# Designing a nanobody against ribonuclease U1

The target is guanyl-specific ribonuclease U1, from Dikarya.

Target sequence: QGGVSVNCGGTYYSSTQVNRAINNAKSGQYSSTGYPHTYNNYEGFDFSDYCDGPYKEYPLKTSSSGYTGGSPGADRVVYDSNDGTFCGAITHTGASGNNFVQCSY

Starting nanobody, numbered sequentially rather than by an antibody scheme: EVQLVESGGGVVQPGGSLRLSCAASGFTLISYEMSWVRQAPGKGPEWVSSILAGNGVTYYADSVKGRFTISRDNSKNTLYLQMNSLRPEDTALYYCAREAPGSSDEYDKSSQGTLVTVSS

Folding the sequences together gives this model.
């Protein structure tokens, strides 16, 4: 996966937590939640340091299981839908409406 | 002291509507992600809806999308759940909960709950 640690609006996620989110997404086990799903990148973020896309998004959580259902919260990992490569992280925290801003990493 | 006090439950026929209220004290609602959770008899808790801190982005379980609306009134520090087109399977104890900071999927405070019964 190649996930790195990220900080989304003040919430820190270790590389292990980031990779767990990608693993949960790739497993298909939680698809009834509506995640993962395509991330269209209408905001125009540049993920090219990490991956080429196409992109999917999945919620980031600090819990030991990661996101398995319930509220998706504000934070997402973005990963390459073809191979599961980490692309970046995005958050609603600090954005207006349903928009995202990038997390820092 | 942090408190959450819910009201508005009751018995309603299928297709009916109810509005649940959850009054918060000891903290400011807008600063926290807030959720509604329900627990049907003999089952575990089921997440229903959330409203994010600050910007107020809302999310819904698939089973309630289009029928339920979460909202908050920051001047009254009160969370709401408008439930329309109620079905017998919506019968449950409903409670509001404050999400713990840090995106942990843990609730650090919950109300005691109000029973909603949907039956003819």
């Amino acid at each position: 996966q190649g996930g790195v640690s990220v900080n989304c609006g003040g919430t820190y996620y270790s590389s292990t937590q980031v990779n767990r989110a990608i693993n949960n997404a790739k497993s298909g086990q939680y698809s009834s939640t509506g995640y993962p799903h395509t991330y269209n990148n209408y905001e125009g973020f540049d993920f090219s340091d990490y991956c080429d896309g196409p992109y999917k998004e999945y919620p980031l959580k600090t819990s030991s299981s990661g996101y398995t259902g319930g509220s998706p919260g504000a934070d997402r990992v973005v990963y390459d839908s073809n191979d599961g490569t980490f692309c970046g992280a995005i958050t609603h925290t600090g954005a207006s409406g349903n928009n995202f801003v990038q997390c820092s990493y | 002291e942090v408190q959450l006090v819910e009201s508005g439950g009751g018995v309603v026929q299928p297709g009916g509507s109810l509005r649940l209220s959850c009054a918060a004290s000891g903290f400011t609602l807008i600063s926290y992600e807030m959720s509604w959770v329900r627990q049907a008899p003999g089952k575990g808790p089921e997440w229903v809806s959330s409203i994010l801190a600050g910007n107020g982005v809302t999310y819904y379980a698939d089973s309630v999308k289009g029928r339920f609306t979460i909202s908050r009134d920051n001047s009254k520090n009160t969370l709401y759940l408008q439930m329309n087109s109620l079905r017998p399977e919506d019968t449950a104890l409903y409670y509001c909960a404050r999400e713990a900071p840090g995106s942990s999927d843990e609730y650090d405070k919950s109300s005691q709950g109000t029973l909603v019964t949907v039956s003819s």

All structures and binding changes described here are computed predictions, not measurements.

## Variant 1: V57T and S104D

Note on V57T with S104D: predicted binding drops sharply. In the starting nanobody, Val57 only grazes target His92, Gly97 and Asn98, and Ser104 lightly touches target Thr62 and Ser63. The variant cannot be placed reliably on the target, and such faint contacts do not explain why. The starting design remains the parent sequence, to which new mutations are applied.

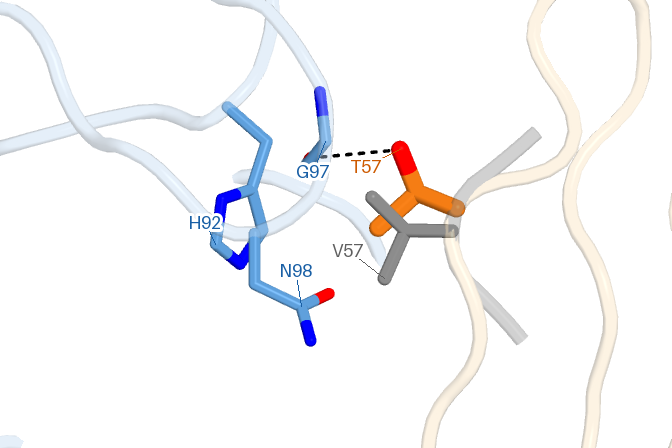
V57T near target His92, Gly97 and Asn98, with the old side chain gray, the new one orange and target residues blue. Dashes in these pictures mark polar contacts in a single prediction; the text follows the consensus of the predictions, so the two can differ.

## Variant 2: E33R and S50V

With E33R and S50V, the binder is predicted to hold the target far less firmly. Binder Glu33 and Ser50 both hydrogen-bond to target Ser71 in the parent sequence, whereas the variant has no dependable binding mode. Arginine reverses a charge and valine removes a hydroxyl, so the pair plausibly dismantles this polar anchor. Neither is kept.

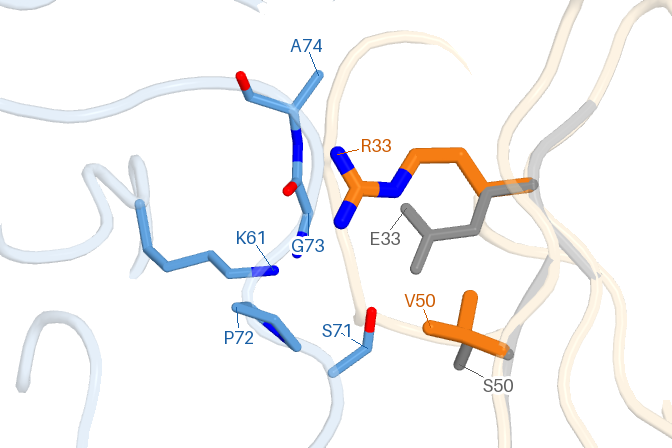
E33R and S50V laid onto the parent's pose, near target Lys61, Ser71 and Pro72.

## Variant 3: G102T and S103H

If the binder undergoes G102T and S103H, its complex with the target is expected to form more readily. Binder Thr102 keeps the backbone hydrogen bond that glycine makes to target Thr62. Binder His103, like serine, hydrogen-bonds to target Tyr13 and, through its backbone, to Thr62.

The histidine gives up packing on target Tyr13 and a bond to the Leu60 backbone, but rests against target Thr11 and hydrogen-bonds to Asp75. Its larger polar ring probably spans partners that serine cannot reach. Elsewhere, binder Val57 now packs against target His92, and binder Ser104 against target Ser63. Both mutations enter the parent sequence, and neither can claim the gain alone.

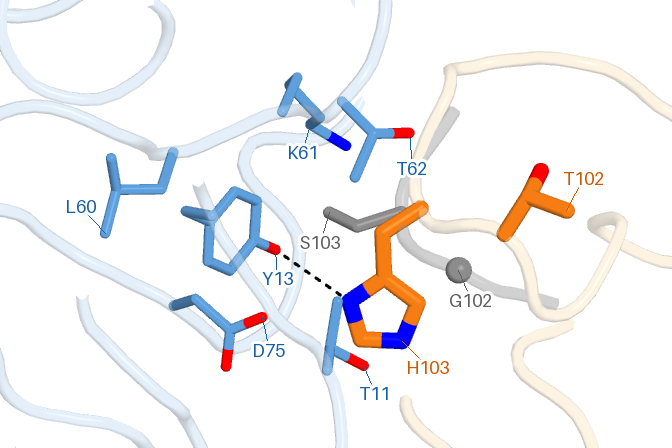
G102T and S103H among target Thr11, Tyr13, Thr62 and Asp75.

## Variant 4: E33T and H103S

Think of E33T with H103S as a major downgrade to predicted binding. No reliable complex emerges. Binder Thr33 may be too short to replace glutamate's bond to target Ser71, while returning to serine removes the ring that contacts target Thr11 and Asp75. The parent sequence stands.

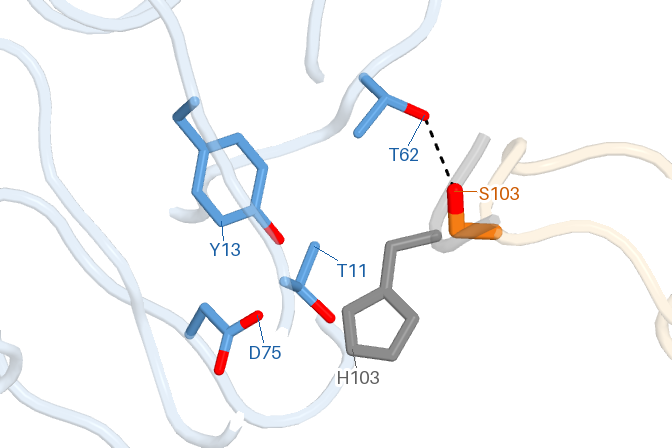
H103S beside target Thr11, Tyr13, Thr62 and Asp75.

## Variant 5: L52I and Y59F

As for L52I with Y59F, the binder ends up binding better in the prediction. Binder Leu52 packs against target Gly73, Ala74 and His92, which isoleucine only brushes. Binder Tyr59 lies against target Pro72 and hydrogen-bonds to Arg76 and His92. Phenylalanine, lacking the hydroxyl, loses both bonds but covers target Pro72, Gly73 and His92.

A design can therefore improve while shedding hydrogen bonds. Burying a polar group costs its interactions with water, so a nonpolar ring may suit this patch better, although the reshaped side chain at binder position 52 could also contribute. Both mutations join the parent sequence.

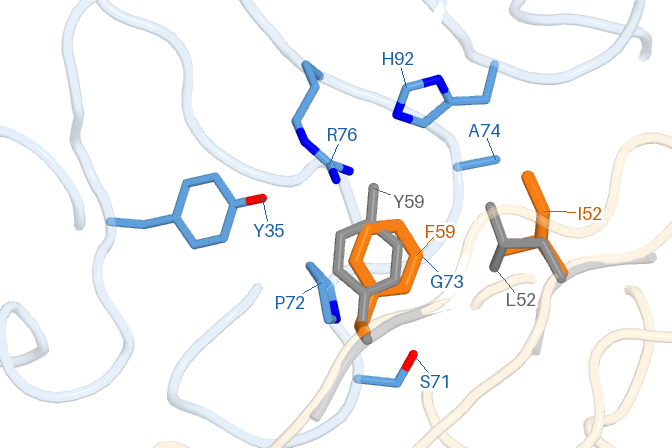
L52I and Y59F near target Pro72, Gly73, Ala74, Arg76 and His92.

## Variant 6: F59Y and H103S

Note on F59Y with H103S: predicted binding falls steeply. These reversions alter the ring lying on target Pro72 and remove the histidine reaching target Thr11 and Asp75. The variant's placement becomes uncertain. Both restored residues make good contacts in the starting design, so their value may depend on the surrounding sequence. Both are discarded.

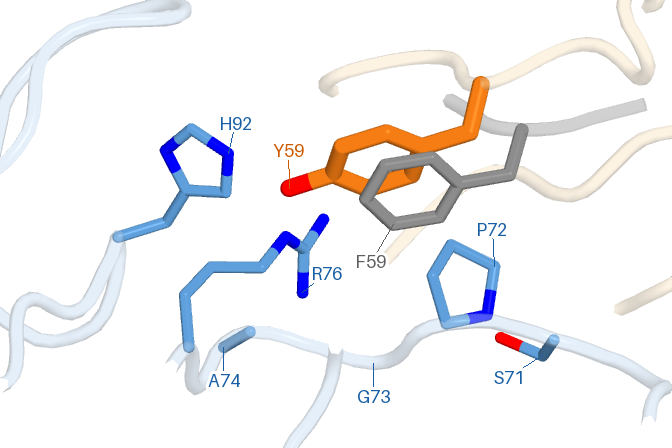
F59Y beside target Pro72, Gly73, Arg76 and His92.

## Variant 7: F59S and H103T

With F59S and H103T, the modelled binder holds the target much less firmly. Two rings give way to small hydroxyl side chains, and no trustworthy arrangement results. Serine probably cannot cover target Pro72, Gly73 and His92, nor threonine bridge target Tyr13 and Asp75. The parent sequence keeps both rings.

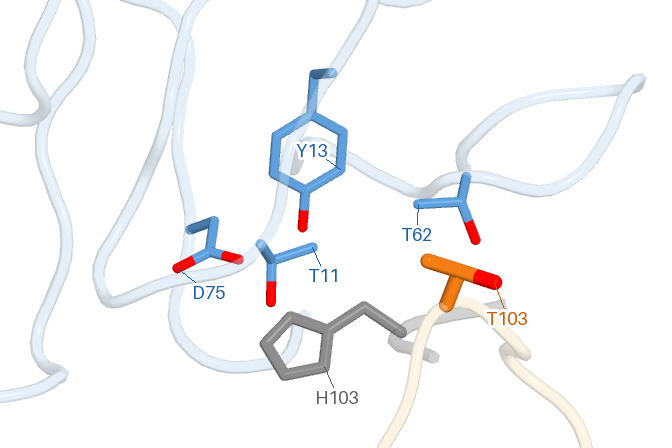
H103T laid onto the parent's pose, near target Thr11, Tyr13, Thr62 and Asp75.

## Variant 8: N55E and F59Y

If the binder undergoes N55E and F59Y, its complex is predicted to form far less readily. Binder Asn55 hydrogen-bonds to the backbone of target His92 and Ala95, while glutamate instead leans on target Ser96, perhaps because its carboxylate cannot donate hydrogen bonds. Binder Tyr59 regains its bonds to target Arg76 and His92 but packs only on Pro72, and binder Ile52 settles against target Gly73. These gains apparently fail to offset the losses, and the variant is dropped.

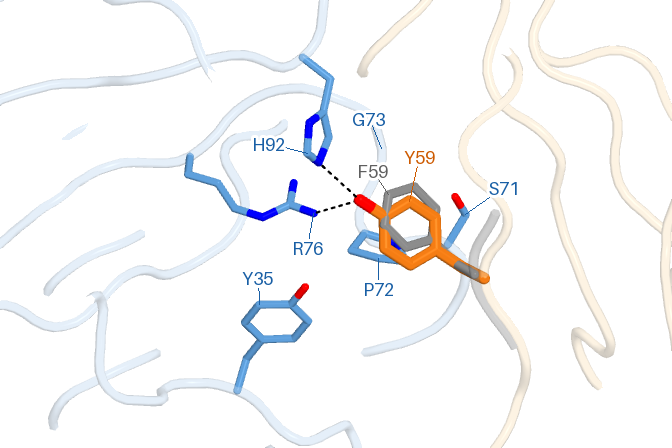
F59Y with target Tyr35, Pro72, Gly73, Arg76 and His92.

## Variant 9: N55I and P101N

Think of N55I with P101N as a large downgrade to computed binding. Binder Ile55 has no amide to bond with the target backbone and only skims target His92, Ala95 and Gly97. Binder position 101 makes no lasting contact as either residue, yet the backbone bond of neighbouring Thr102 moves from target Thr62 to Lys61. Removing proline may reshape that loop. Neither mutation is retained.

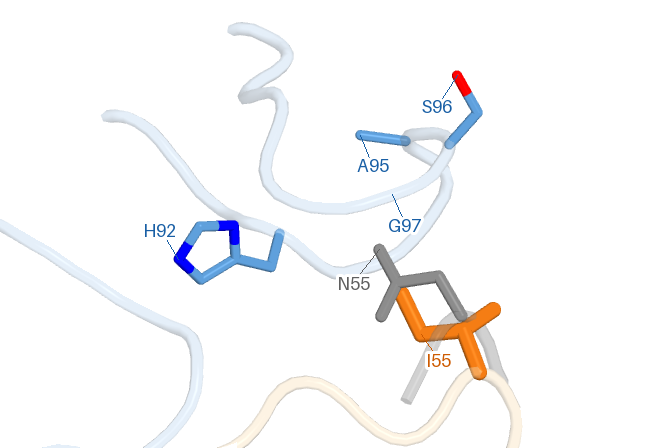
N55I beside target His92, Ala95, Ser96 and Gly97.

## Variant 10: N55T and E99L

As for N55T with E99L, the binder is expected to end up binding much worse. Binder Thr55 is polar, but it loses asparagine's bonds to the target backbone and scarcely reaches target Ala95, suggesting that length and geometry matter too. Neither glutamate nor leucine at binder position 99 steadily touches the target, though an indirect effect is possible. The parent sequence is unchanged.

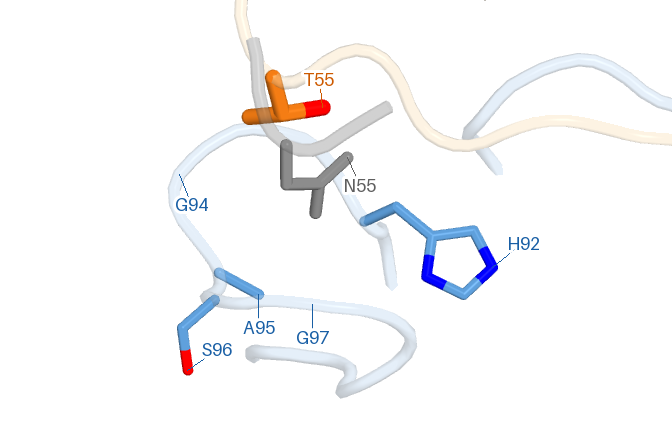
N55T near target His92, Gly94, Ala95 and Ser96.

## Variant 11: V57E and T102L

Note on V57E with T102L: modelled binding goes far down. The variant has no well-defined position on the target. Glutamate brings a charge where binder Val57 packs against target His92, and leucine may disturb the binder loop that bonds to target Thr62. The pair is set aside.

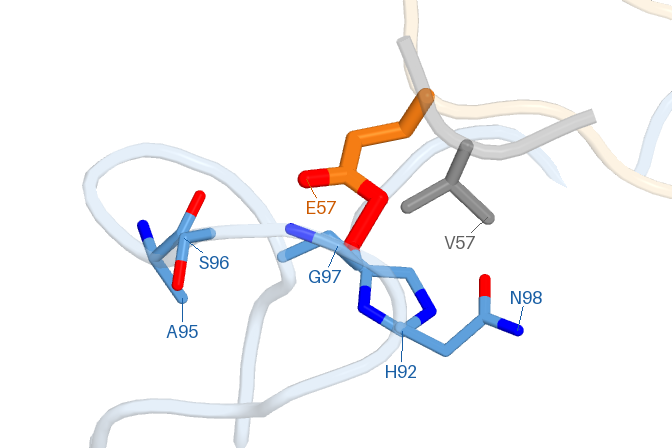
V57E near target His92, Gly97 and Asn98.

## Variant 12: E33S and F59V

With E33S and F59V, the binder's predicted hold on the target is much weaker. Both side chains shrink, and no credible complex is found. Serine likely falls short of target Ser71, while valine, although hydrophobic, offers target Pro72, Gly73 and His92 less surface than a ring does. Neither carries forward.

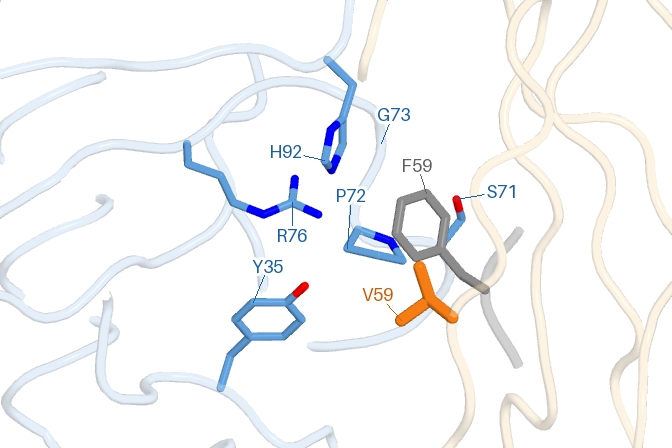
F59V beside target Pro72, Gly73 and His92.

## Variant 13: F59Y and T102G

If the binder undergoes F59Y and T102G, its complex is expected to form much less readily. Binder Tyr59 again trades packing on target Gly73 and His92 for hydrogen bonds to Arg76 and His92. Binder Gly102 preserves the backbone bond to target Thr62, so any cost there may come from greater flexibility. The parent sequence retains Phe59 and Thr102.

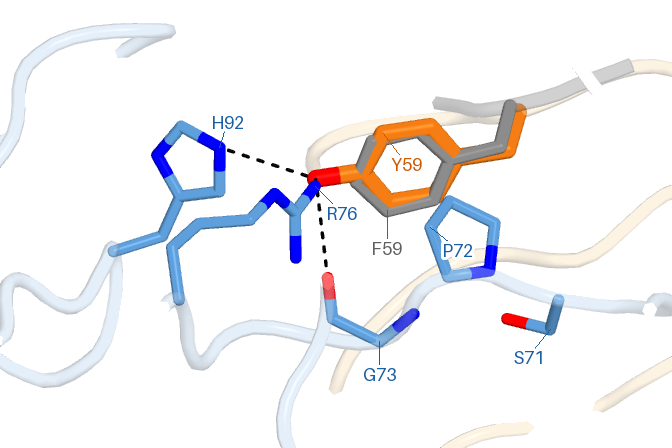
F59Y among target Ser71, Pro72, Gly73, Arg76 and His92.

## Variant 14: E33H and S50H

Think of E33H with S50H as a severe downgrade to predicted binding. Binder Glu33 and Ser50 converge on target Ser71, where two histidine rings would probably be crowded despite their ability to hydrogen-bond. The variant lacks a reliable pose and is not kept.

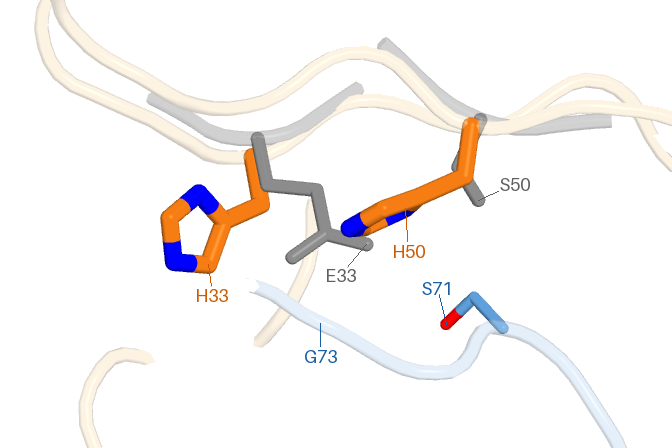
E33H and S50H beside target Ser71 and Gly73.

## Variant 15: V57I and F59P

As for V57I with F59P, the modelled binder ends up binding far worse. Binder Val57 and Phe59 both rest on target His92, but their replacements cannot be located with confidence. Isoleucine is a modest enlargement, whereas proline removes the aromatic face and may distort the backbone. Their effects are not separated, and both are dropped.

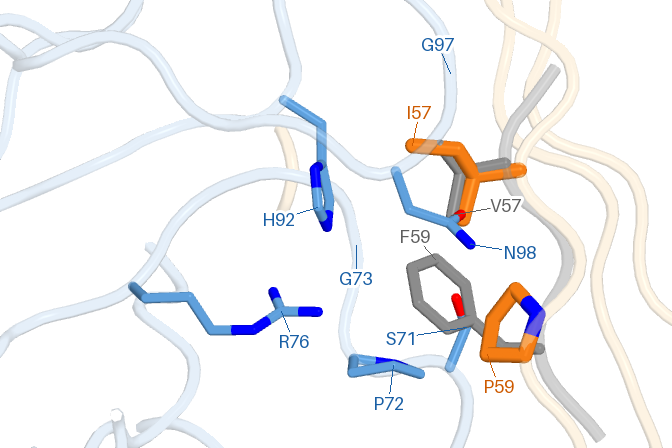
V57I and F59P near target Pro72, Gly73, His92 and Asn98.

## Variant 16: I52T and E99Y

Note on I52T with E99Y: computed binding declines greatly. Binder Ile52 only brushes target Gly73, Ala74 and His92, and binder Glu99 has no persistent target partner. The variant has no dependable placement, which these contacts do not explain. The parent sequence stays.

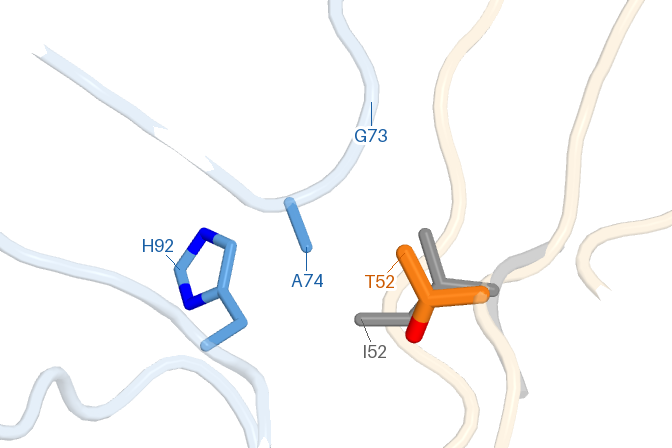
I52T beside target Gly73, Ala74 and His92.

## Variant 17: E33T and V57L

With E33T and V57L, the binder is predicted to grip the target far less firmly. Binder Leu57 keeps valine's packing on target His92 and adds Asn98. Packing on target Gly73 passes from binder Phe59 to Ile52. However, binder Thr33 loses the bond to target Ser71 and finds no steady substitute, a loss that plausibly outweighs the added packing. Neither mutation is adopted.

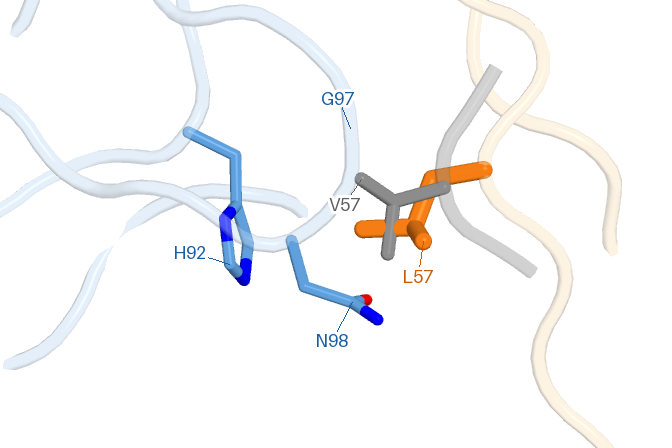
V57L near target His92, Gly97 and Asn98.

## Variant 18: V57Q and H103E

If the binder undergoes V57Q and H103E, its complex is predicted to form far less readily. No convincing pose emerges. Glutamine replaces a compact nonpolar contact with target His92, and glutamate may be repelled by target Asp75, to which binder His103 hydrogen-bonds. The parent sequence is retained.

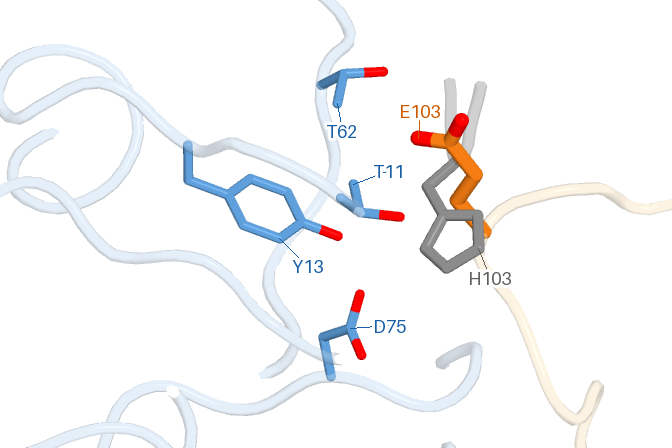
H103E beside target Thr11, Tyr13, Thr62 and Asp75.

## The final design and what this target wants

The best design carries L52I, Y59F, G102T and S103H. It is predicted to bind far better than the starting nanobody, with a confidently modelled interface.

Final sequence: EVQLVESGGGVVQPGGSLRLSCAASGFTLISYEMSWVRQAPGKGPEWVSSIIAGNGVTFYADSVKGRFTISRDNSKNTLYLQMNSLRPEDTALYYCAREAPTHSDEYDKSSQGTLVTVSS

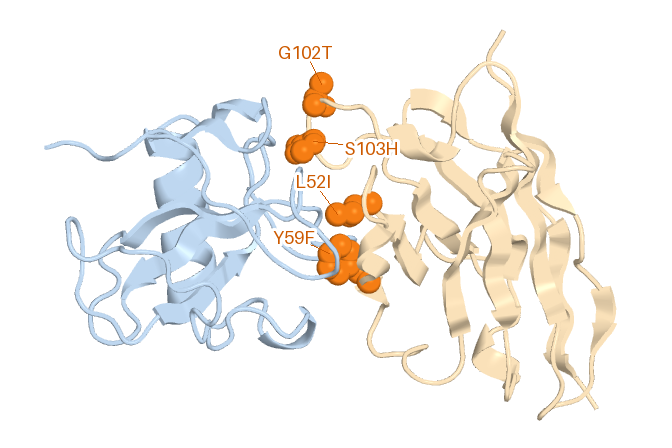
The whole final complex, with the target pale blue, the binder pale orange and side chains that differ from the start as orange spheres.

Because the mutations come in pairs, preferences at single positions are inferences. Around target Ser71, the predictions favor a long hydrogen-bond acceptor and a small hydroxyl, supplied by binder Glu33 and Ser50. Across target Pro72, Gly73 and His92, they favor the nonpolar ring of binder Phe59, accompanied by Ile52 and compact Val57. The backbone of target His92 and Ala95 appears to suit the amide of binder Asn55.

Near target Thr11, Tyr13 and Asp75, the predictions favor the polar ring of binder His103 together with Thr102, both bonding through their backbones to target Thr62. Binder Trp47 packs against target Gly70, Ser71 and Pro72, and binder Asp105 forms a salt bridge with target Lys61, although neither is tested by mutation.

On the binder, the predictions argue against shortening Glu33, crowding positions 33 and 50, replacing the Asn55 amide, or removing the rings at 59 and 103. They also disfavor the variants that restore the hydroxyl at 59 or introduce an acidic side chain at 55, 57, 103 or 104.